The surface covered by the binder lay across loops of the target, a RidA family protein from Fusobacterium. These loops offered exposed methionine, phenylalanine and proline side chains, a few charged groups, and backbone available for hydrogen bonding. The binder was a nanobody (VHH) of 113 residues. All structures and effects on binding described here came from computational prediction, and none was measured in a laboratory.

Target sequence: MKKIVYNVPENTRMTFPFSHAAEADGVIYLSGQPSMNLATGEFIDGNFEEQFEQCFKNLEAVLKAAELDNSNVIKCTVFLTDMRDFPLMNELYKKKFKNPYPARSCFSVTGLPMGAKVEIEMIAKR

Starting nanobody sequence: QVQLQESGGGLVQPGGSLRLSCAASGTISSLSLLGWYRQAPGKERELVASILFDTMTAYAESVEGRFTISRDNVKNTLYLQMNSLKPEDTAMYYCRDQLAKSWGQGTQVTVSS

A model of the two together, with the target as the first chain:
Amino acid sequence: MKKIVYNVPENTRMTFPFSHAAEADGVIYLSGQPSMNLATGEFIDGNFEEQFEQCFKNLEAVLKAAELDNSNVIKCTVFLTDMRDFPLMNELYKKKFKNPYPARSCFSVTGLPMGAKVEIEMIAKR
Amino acid sequence: QVQLQESGGGLVQPGGSLRLSCAASGTISSLSLLGWYRQAPGKERELVASILFDTMTAYAESVEGRFTISRDNVKNTLYLQMNSLKPEDTAMYYCRDQLAKSWGQGTQVTVSS
């Protein structure tokens, strides 16, 4: 299997044991993104909306590095630390896609890295 | 509230080395992004190096290859090894425990001939 990987920025200075995305056979698996500035490695510690918007900004940049956009997304998984954020998450989320929407899972977890309120991962197809 | 105390700063000639330490008053969460920041006179505080889960590190471009961040979980201590120091590295250096929202008081590093 030939694996193609994507990182943003392409010459990222961050050291981590994963890629921002990996592609095989036209299926692109994007790493989960908390609200981190991809260029600097700084965590954006804002309210739920600010963190959610940063997650999508990161994912959209990774999609763009693969020459894709939100219309190529077939699955999203949304990790929350508090299900009380679901209504706001849902309102922000629906603005990111047009019909037909990708498949979605959403659930809460005990904790996310850096105490993030939200993390989002995607699967896309060319 | 975890309290942080930096040490190890000082005056050093260009090309020299320093090791900064940041002692924590208690256990630091494994989920926290730990970092070293610096602030030079007249400039904004900038992230120099960060570490998550003891293994995932990031460095500012200006220090990559010269500085090394590390952590000793037994001693609850964060380190910054600074090699090949340059005058532009002159700044007050602060450690940060991101999840605890804690800053140290800072330690001065001055690089001059």
């Amino acid at each position: 299997m030939k694996k193609i990987v994507y990182n943003v920025p392409e010459n990222t200075r961050m050291t981590f044991p994963f890629s921002h995305a990996a592609e095989a056979d036209g299926v692109i698996y994007l790493s989960g993104q908390p609200s981190m500035n991809l260029a600097t490695g700084e965590f954006i510690d804002g309210n739920f909306e600010e963190q959610f918007e940063q997650c999508f900004k990161n994912l959209e940049a990774v999609l763009k590095a693969a020459e894709l956009d939100n219309s190529n997304v077939i699955k999203c998984t949304v990790f929350l630390t508090d299900m009380r954020d679901f209504p706001l998450m849902n309102e922000l989320y629906k603005k990111k896609f047009k019909n037909p929407y990708p498949a979605r899972s959403c659930f809460s977890v005990t904790g996310l890295p850096m105490g993030a309120k939200v993390e989002i991962e995607m699967i896309a197809k060319r | 509230q975890v309290q942080l105390q930096e040490s190890g700063g000082g005056l050093v000639q260009p090309g020299g080395s320093l090791r900064l330490s940041c002692a924590a008053s208690g256990t630091i969460s494994s989920l926290s992004l730990l970092g070293w920041y610096r602030q030079a006179p007249g400039k904004e505080r900038e992230l120099v190096a960060s570490i998550l889960f003891d293994t995932m590190t990031a460095y500012a471009e200006s220090v990559e290859g010269r500085f090394t961040i590390s952590r000793d979980n037994v001693k609850n201590t964060l380190y910054l090894q600074m090699n090949s120091l340059k005058p532009e590295d002159t700044a007050m250096y602060y450690c940060r425990d991101q999840l605890a929202k804690s800053w140290g008081q800072g330690t001065q590093v001055t690089v001059s001939s």

Residues are numbered sequentially along each chain, without an antibody numbering scheme. In the starting model, the nanobody's CDR1 and CDR3 met the target around M114, with CDR3 also reaching target F43. CDR2 lay along target M14 to F18 and touched P113 and M114, while framework residues faced target R13, G41 and E42. Every mutation was made in the nanobody, and each trial was built on and compared with the reference, the best design up to that point.

In trial 1, the L52I mutant was predicted to bind the target less avidly than the reference, which was the starting design. L52, in CDR2, had rested against target M114, but the mutant could not be placed on the target with confidence. Isoleucine is as hydrophobic as leucine but branches closer to the backbone, so shape may have mattered here. The mutation was dropped.

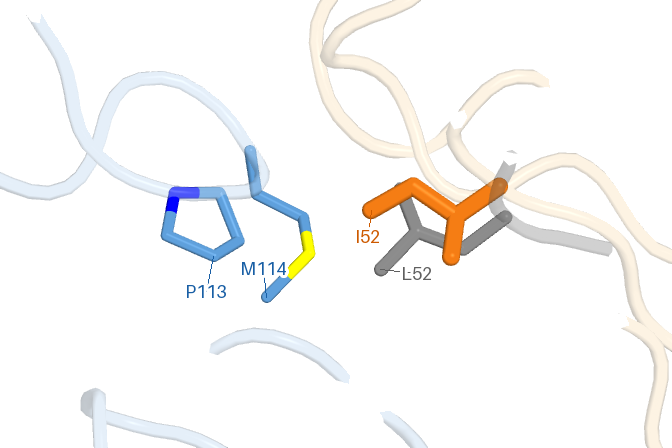
L52I beside target P113 and M114, with the old side chain in gray, the new one in orange and target residues in blue. In every panel, a dashed line is a polar contact in that particular model; some don't hold up in repeat predictions, and the text doesn't count them.

In trial 2, L31Q/L33D/F53L was predicted to weaken binding. In CDR1, L31 had made a backbone hydrogen bond with target M114 and L33 had leaned on the same methionine, while F53 in CDR2 had covered target P113. No reliable arrangement emerged for the mutant. An aspartate beside a methionine could be costly, since a charge resists burial, but the three mutations could not be judged separately. None was kept.

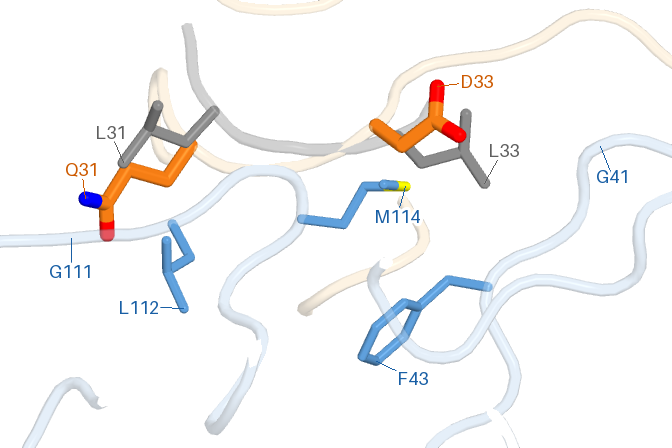
L31Q and L33D with target G41, F43, G111, L112 and M114.

When T57Y was modeled in trial 3, the stability of the complex was essentially unaffected. T57, in CDR2, had formed a backbone-to-backbone hydrogen bond with target T15. The tyrosine only grazed T15, and nanobody L52 lost its contact with target M114. These losses did not explain the neutral outcome, and the reference stayed as it was.

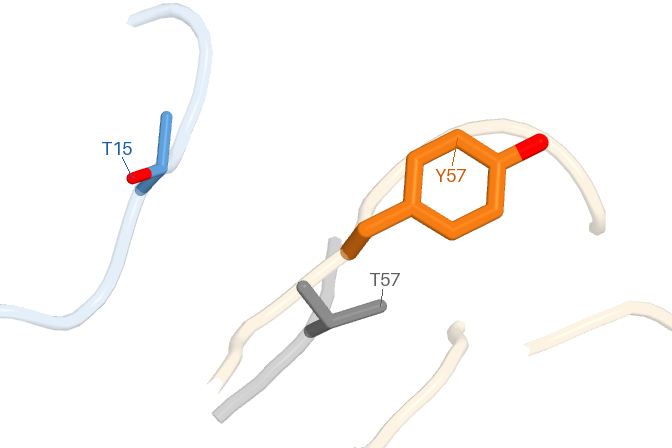
T57Y next to target T15.

In trial 4, the K101I mutant was expected to bind less avidly than the reference. K101, in CDR3, had made only marginal contact with target D45, and the mutant's position on the target was uncertain. The lysine may have supplied a longer-range attraction to the aspartate or helped shape its own loop, but so faint a contact could not settle the cause. Lysine was retained.

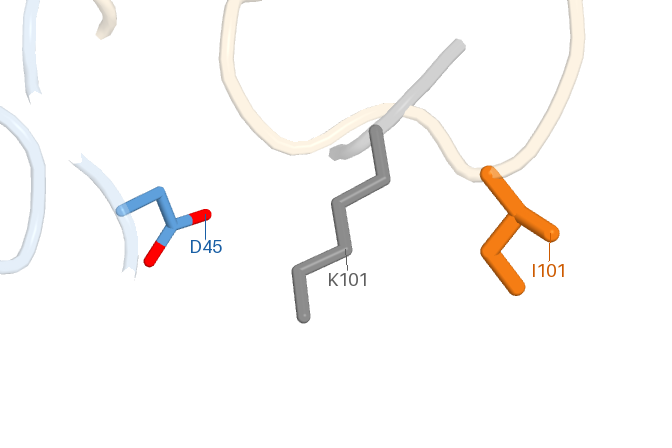
K101I near target D45, with the variant laid onto the earlier design's pose.

In trial 5, M56L was predicted to weaken binding. M56, in CDR2, had nestled against target F16, P17 and F18, whereas the leucine variant gave no trustworthy complex. Methionine is long and flexible, and its sulfur interacts well with aromatic rings, so it plausibly fitted this patch in a way that a shorter, branched side chain could not. The methionine stayed.

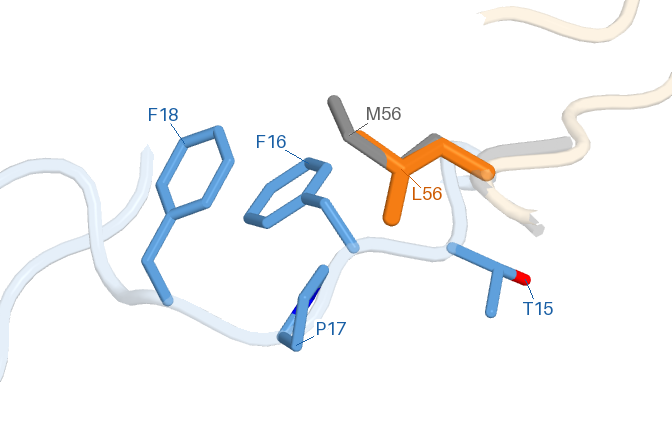
M56L with target T15, F16, P17 and F18, the variant being laid onto the earlier design's pose.

When A58F/Q98V/L99A was modeled in trial 6, the complex was destabilized. A58, in CDR2, had touched target M14. In CDR3, Q98 had lain against target F43 and M114 and hydrogen-bonded to the M114 backbone, while L99 had brushed target M114 and G115. The mutant had no well-defined binding mode. Valine cannot make a side-chain hydrogen bond, which made Q98V a possible cause, although no single mutation could be blamed. All three were discarded.

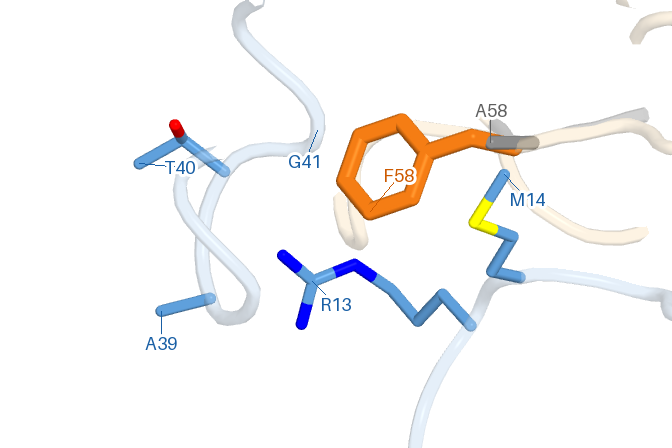
A58F among target R13, M14, A39, T40 and G41.

In trial 7, the T57V mutant was predicted to bind about as well as the reference. Valine, which resembles threonine in shape but lacks its hydroxyl, preserved the backbone pairing with target T15 and showed a further hydrogen bond from its backbone to that residue. Together with T57Y, this suggested that position 57 was tolerant of different side chains. The mutation was not carried forward.

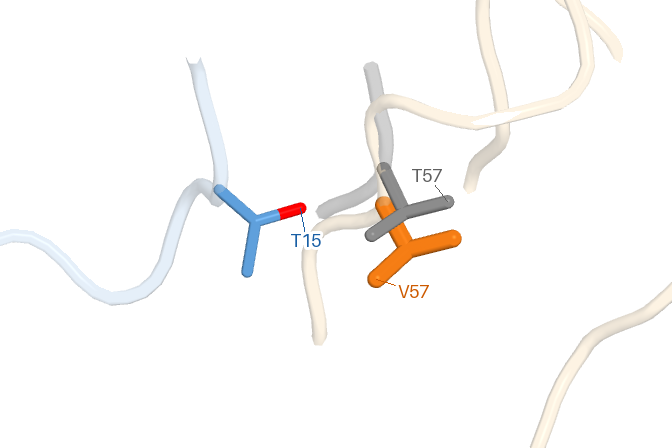
T57V next to target T15.

In trial 8, L31N was expected to improve binding. Leucine had offered only its backbone hydrogen bond with target M114. Asparagine kept that bond, settled against target P113 and used its side chain to hydrogen-bond to the backbone of target L112 and M114. A short amide is well suited to the exposed peptide groups of a loop, and this probably accounted for the gain. Elsewhere, nanobody T57 gained a hydrogen bond from its backbone to target T15, while framework E61 lost its contact and salt bridge with target R13. This mutant became the reference.

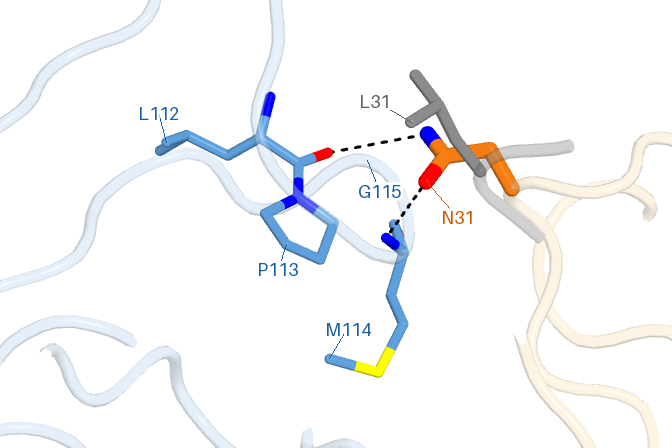
L31N alongside target L112, P113, M114 and G115.

When A58Y was modeled in trial 9, the complex was stabilized. In the reference, the small alanine had scarcely reached target R13 and M14. Tyrosine lay against both and extended to target T40 and G41, so its broad ring appeared to fill the space between two target loops. Nanobody E61 regained contact with target R13, although T57 lost some hydrogen bonding to target T15. A58Y joined L31N in the reference.

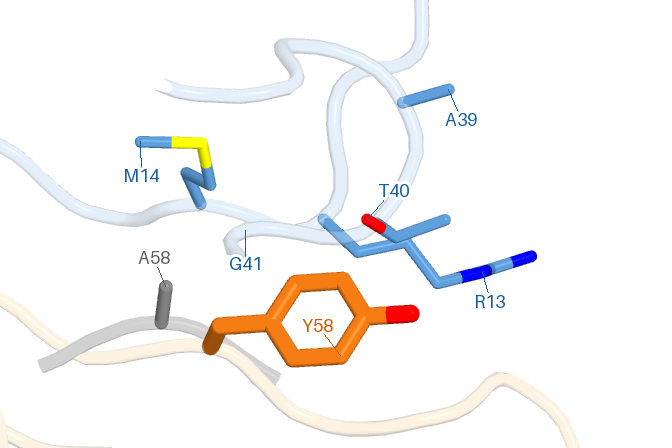
A58Y among target R13, M14, A39, T40 and G41.

In trial 10, the L52Y/T57M/Y59N mutant was predicted to bind more avidly than the reference. All three positions lay in CDR2. Where L52 had met only target M114, Y52 covered P113 as well, while neighboring nanobody F53 gave up its contact with that proline. M57 kept the backbone pairing with target T15, and N59, like the tyrosine before it, stayed at the fringe of target R13. Aromatic rings stack well on proline, making Y52 a plausible contributor, but the gain could be assigned only to the set. All three mutations entered the reference.

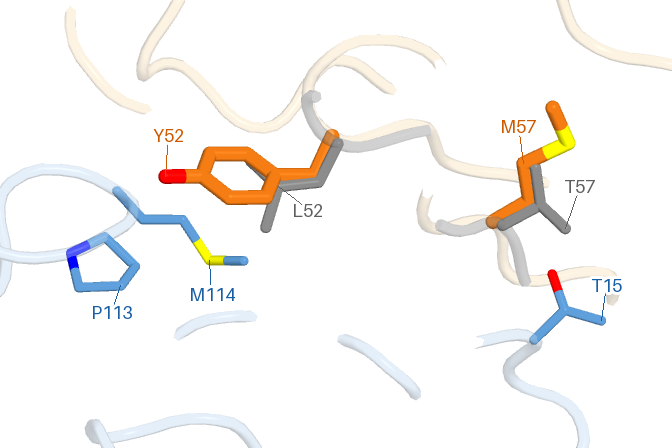
L52Y and T57M with target T15, P113 and M114.

In trial 11, N31G/Y58A/L99I was predicted to weaken binding greatly. G31 lost the hydrogen bonds to target L112 and M114, and A58 kept only a glancing contact with target T40, though I99 sat more closely against target M114 than leucine had. CDR2 also rearranged its contacts. Nanobody Y52, T55 and M57 met target F16, while M56 left F16 and F18, and M57 lost its pairing with target T15. The new contacts evidently did not offset the losses, but this trial alone could not apportion the damage. The reference was unchanged.

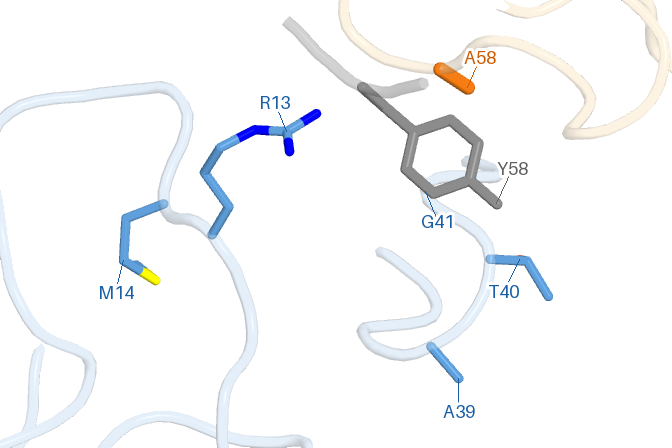
Y58A among target R13, M14, A39, T40 and G41.

When N31G was modeled alone in trial 12, the complex was strongly destabilized. Glycine remained only loosely in touch with target M114, having lost the contact with P113, the side-chain hydrogen bonds and even the backbone pairing. A new hydrogen bond from nanobody Y52 to the target M114 backbone did not compensate. This mutation could therefore have been enough to explain the large loss in trial 11, and asparagine was retained.

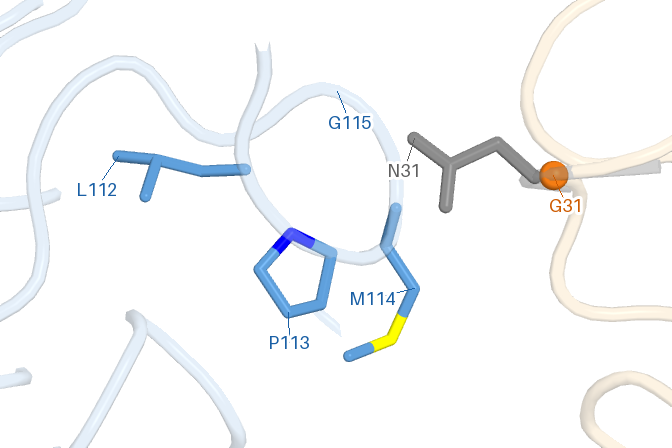
N31G alongside target L112, P113, M114 and G115.

In trial 13, the Q98Y mutant was expected to bind less avidly than the reference. By this stage Q98 lay against target F43 and hydrogen-bonded to both target D45 and the M114 backbone. Tyrosine kept the F43 contact, and nanobody L33 gained one with the same ring, but the hydrogen bonds disappeared. The position seemed to need the glutamine amide more than extra aromatic surface, and Q98 was kept.

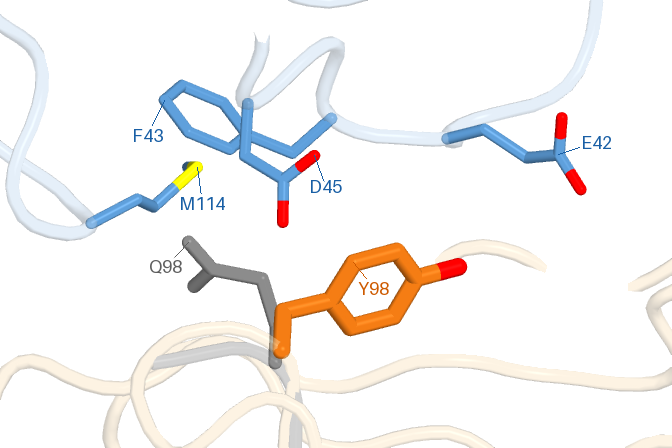
Q98Y with target E42, F43, D45 and M114.

In trial 14, Y58P was predicted to leave binding about as it was. Proline gave up the tyrosine's broad contact with target R13, M14, T40 and G41, and merely skimmed R13 and T15. Nanobody M56 left target F16 and F18, and M57 lost its pairing with target T15. In exchange, nanobody Y52 and T55 met target F16, and Y52 hydrogen-bonded to the target M114 backbone. Proline restricts the backbone and may have favored an alternative fit of CDR2, although the contacts did not fully explain the result. The reference kept its tyrosine.

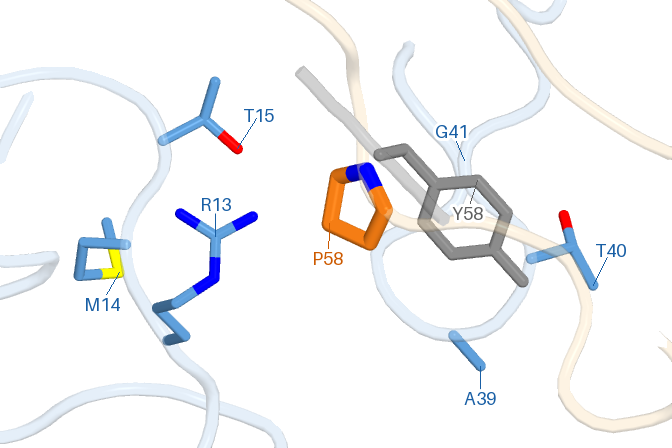
Y58P among target R13, M14, T15, A39, T40 and G41.

When Y58V was modeled in trial 15, the complex was destabilized. Valine still contacted target R13 and M14 but fell short of T40 and G41, and nanobody M57 gained a hydrogen bond from its backbone to target T15. Like alanine, valine apparently lacked both the reach of tyrosine and whatever compensation proline had allowed. It was not adopted.

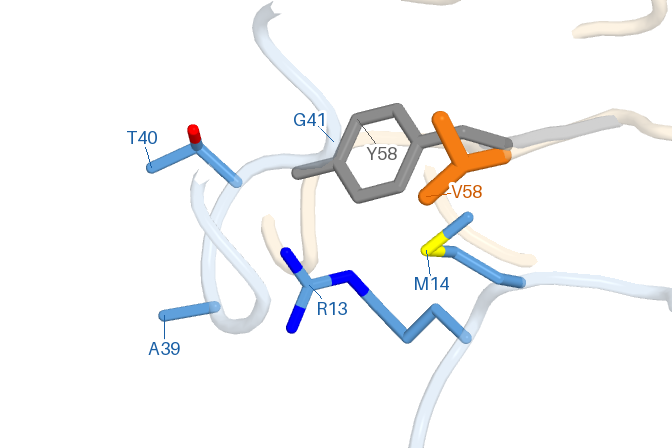
Y58V among target R13, M14, A39, T40 and G41.

In trial 16, the N31V mutant was predicted to bind far less avidly than the reference. Valine, like glycine, made only weak contact with target M114 and none of the asparagine's hydrogen bonds. Nanobody Y52 again bonded to the target M114 backbone, while M56 lost target F16 and F18. Since a side chain of similar bulk could not replace asparagine, the polar amide was probably what mattered. N31 remained.

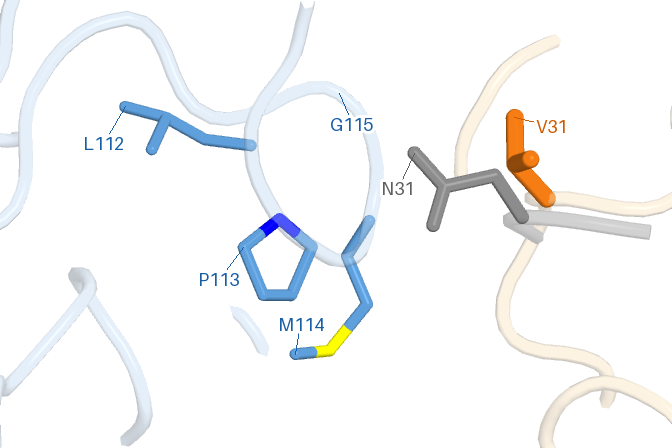
N31V alongside target L112, P113, M114 and G115.

In trial 17, L33I was expected to leave binding essentially unchanged. Isoleucine rested against target M114 as leucine had. Nanobody L47 gained contact with target T40, R96 formed a salt bridge with target E42, and Q98 exchanged its hydrogen bond to the target M114 backbone for one to the F43 backbone. Meanwhile, nanobody Y52 lost target M114 and Y58 lost target G41. Gains and losses seemed to balance, and the mutation was not carried forward.

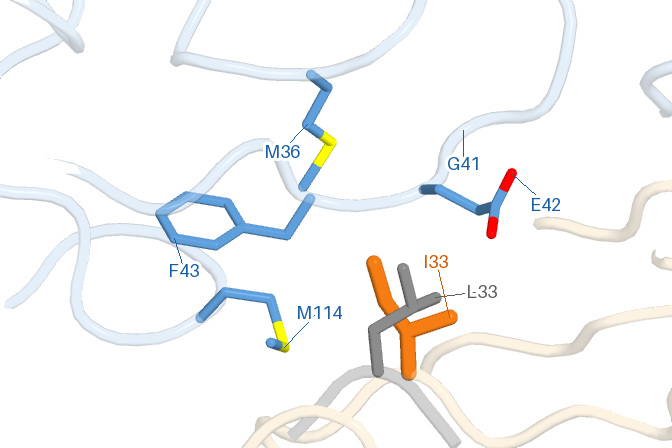
L33I with target M36, G41, E42, F43 and M114.

The best design overall was the reference established in trial 10, which carried L31N/L52Y/T57M/A58Y/Y59N. It was predicted to bind far better than the starting nanobody, although confidence in its modeled interface was only moderate.

Final nanobody sequence: QVQLQESGGGLVQPGGSLRLSCAASGTISSNSLLGWYRQAPGKERELVASIYFDTMMYNAESVEGRFTISRDNVKNTLYLQMNSLKPEDTAMYYCRDQLAKSWGQGTQVTVSS

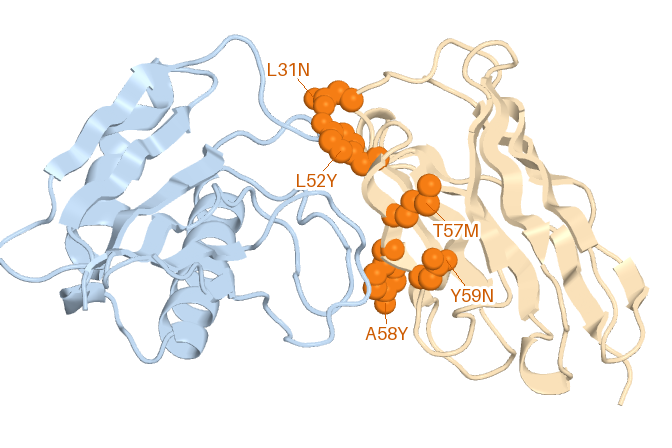
The whole final complex, with the target in pale blue, the binder in pale orange and the side chains that differ from the start as orange spheres.

For this target, the predictions favored a binder that engaged the L112 to M114 loop through both its backbone and its side chains. The clearest preference was for asparagine at nanobody position 31, whose amide bonded to that backbone. Glutamine at position 98 linked the same loop to target F43 and D45. Leucine or isoleucine at position 33 supplied hydrophobic contact with target M114, and tyrosine at position 52 covered P113 and M114, though it was tested only with other mutations.

Elsewhere, the predictions favored methionine at nanobody position 56, against target F16 and F18, and tyrosine at position 58, spanning target R13 and M14 to T40 and G41, with proline a comparable alternative. Position 57, which paired with target T15 through its backbone, accepted varied side chains. Framework residues completed the modeled interface, with Y37 and L47 at target E42 and with E61 and E64 at target R13. The predictions argued most strongly against glycine or valine at position 31. They also disfavored tyrosine at 98, alanine or valine at 58, isoleucine at 52 or 101, and leucine at 56, showing that even a conservative hydrophobic exchange could be costly on this surface.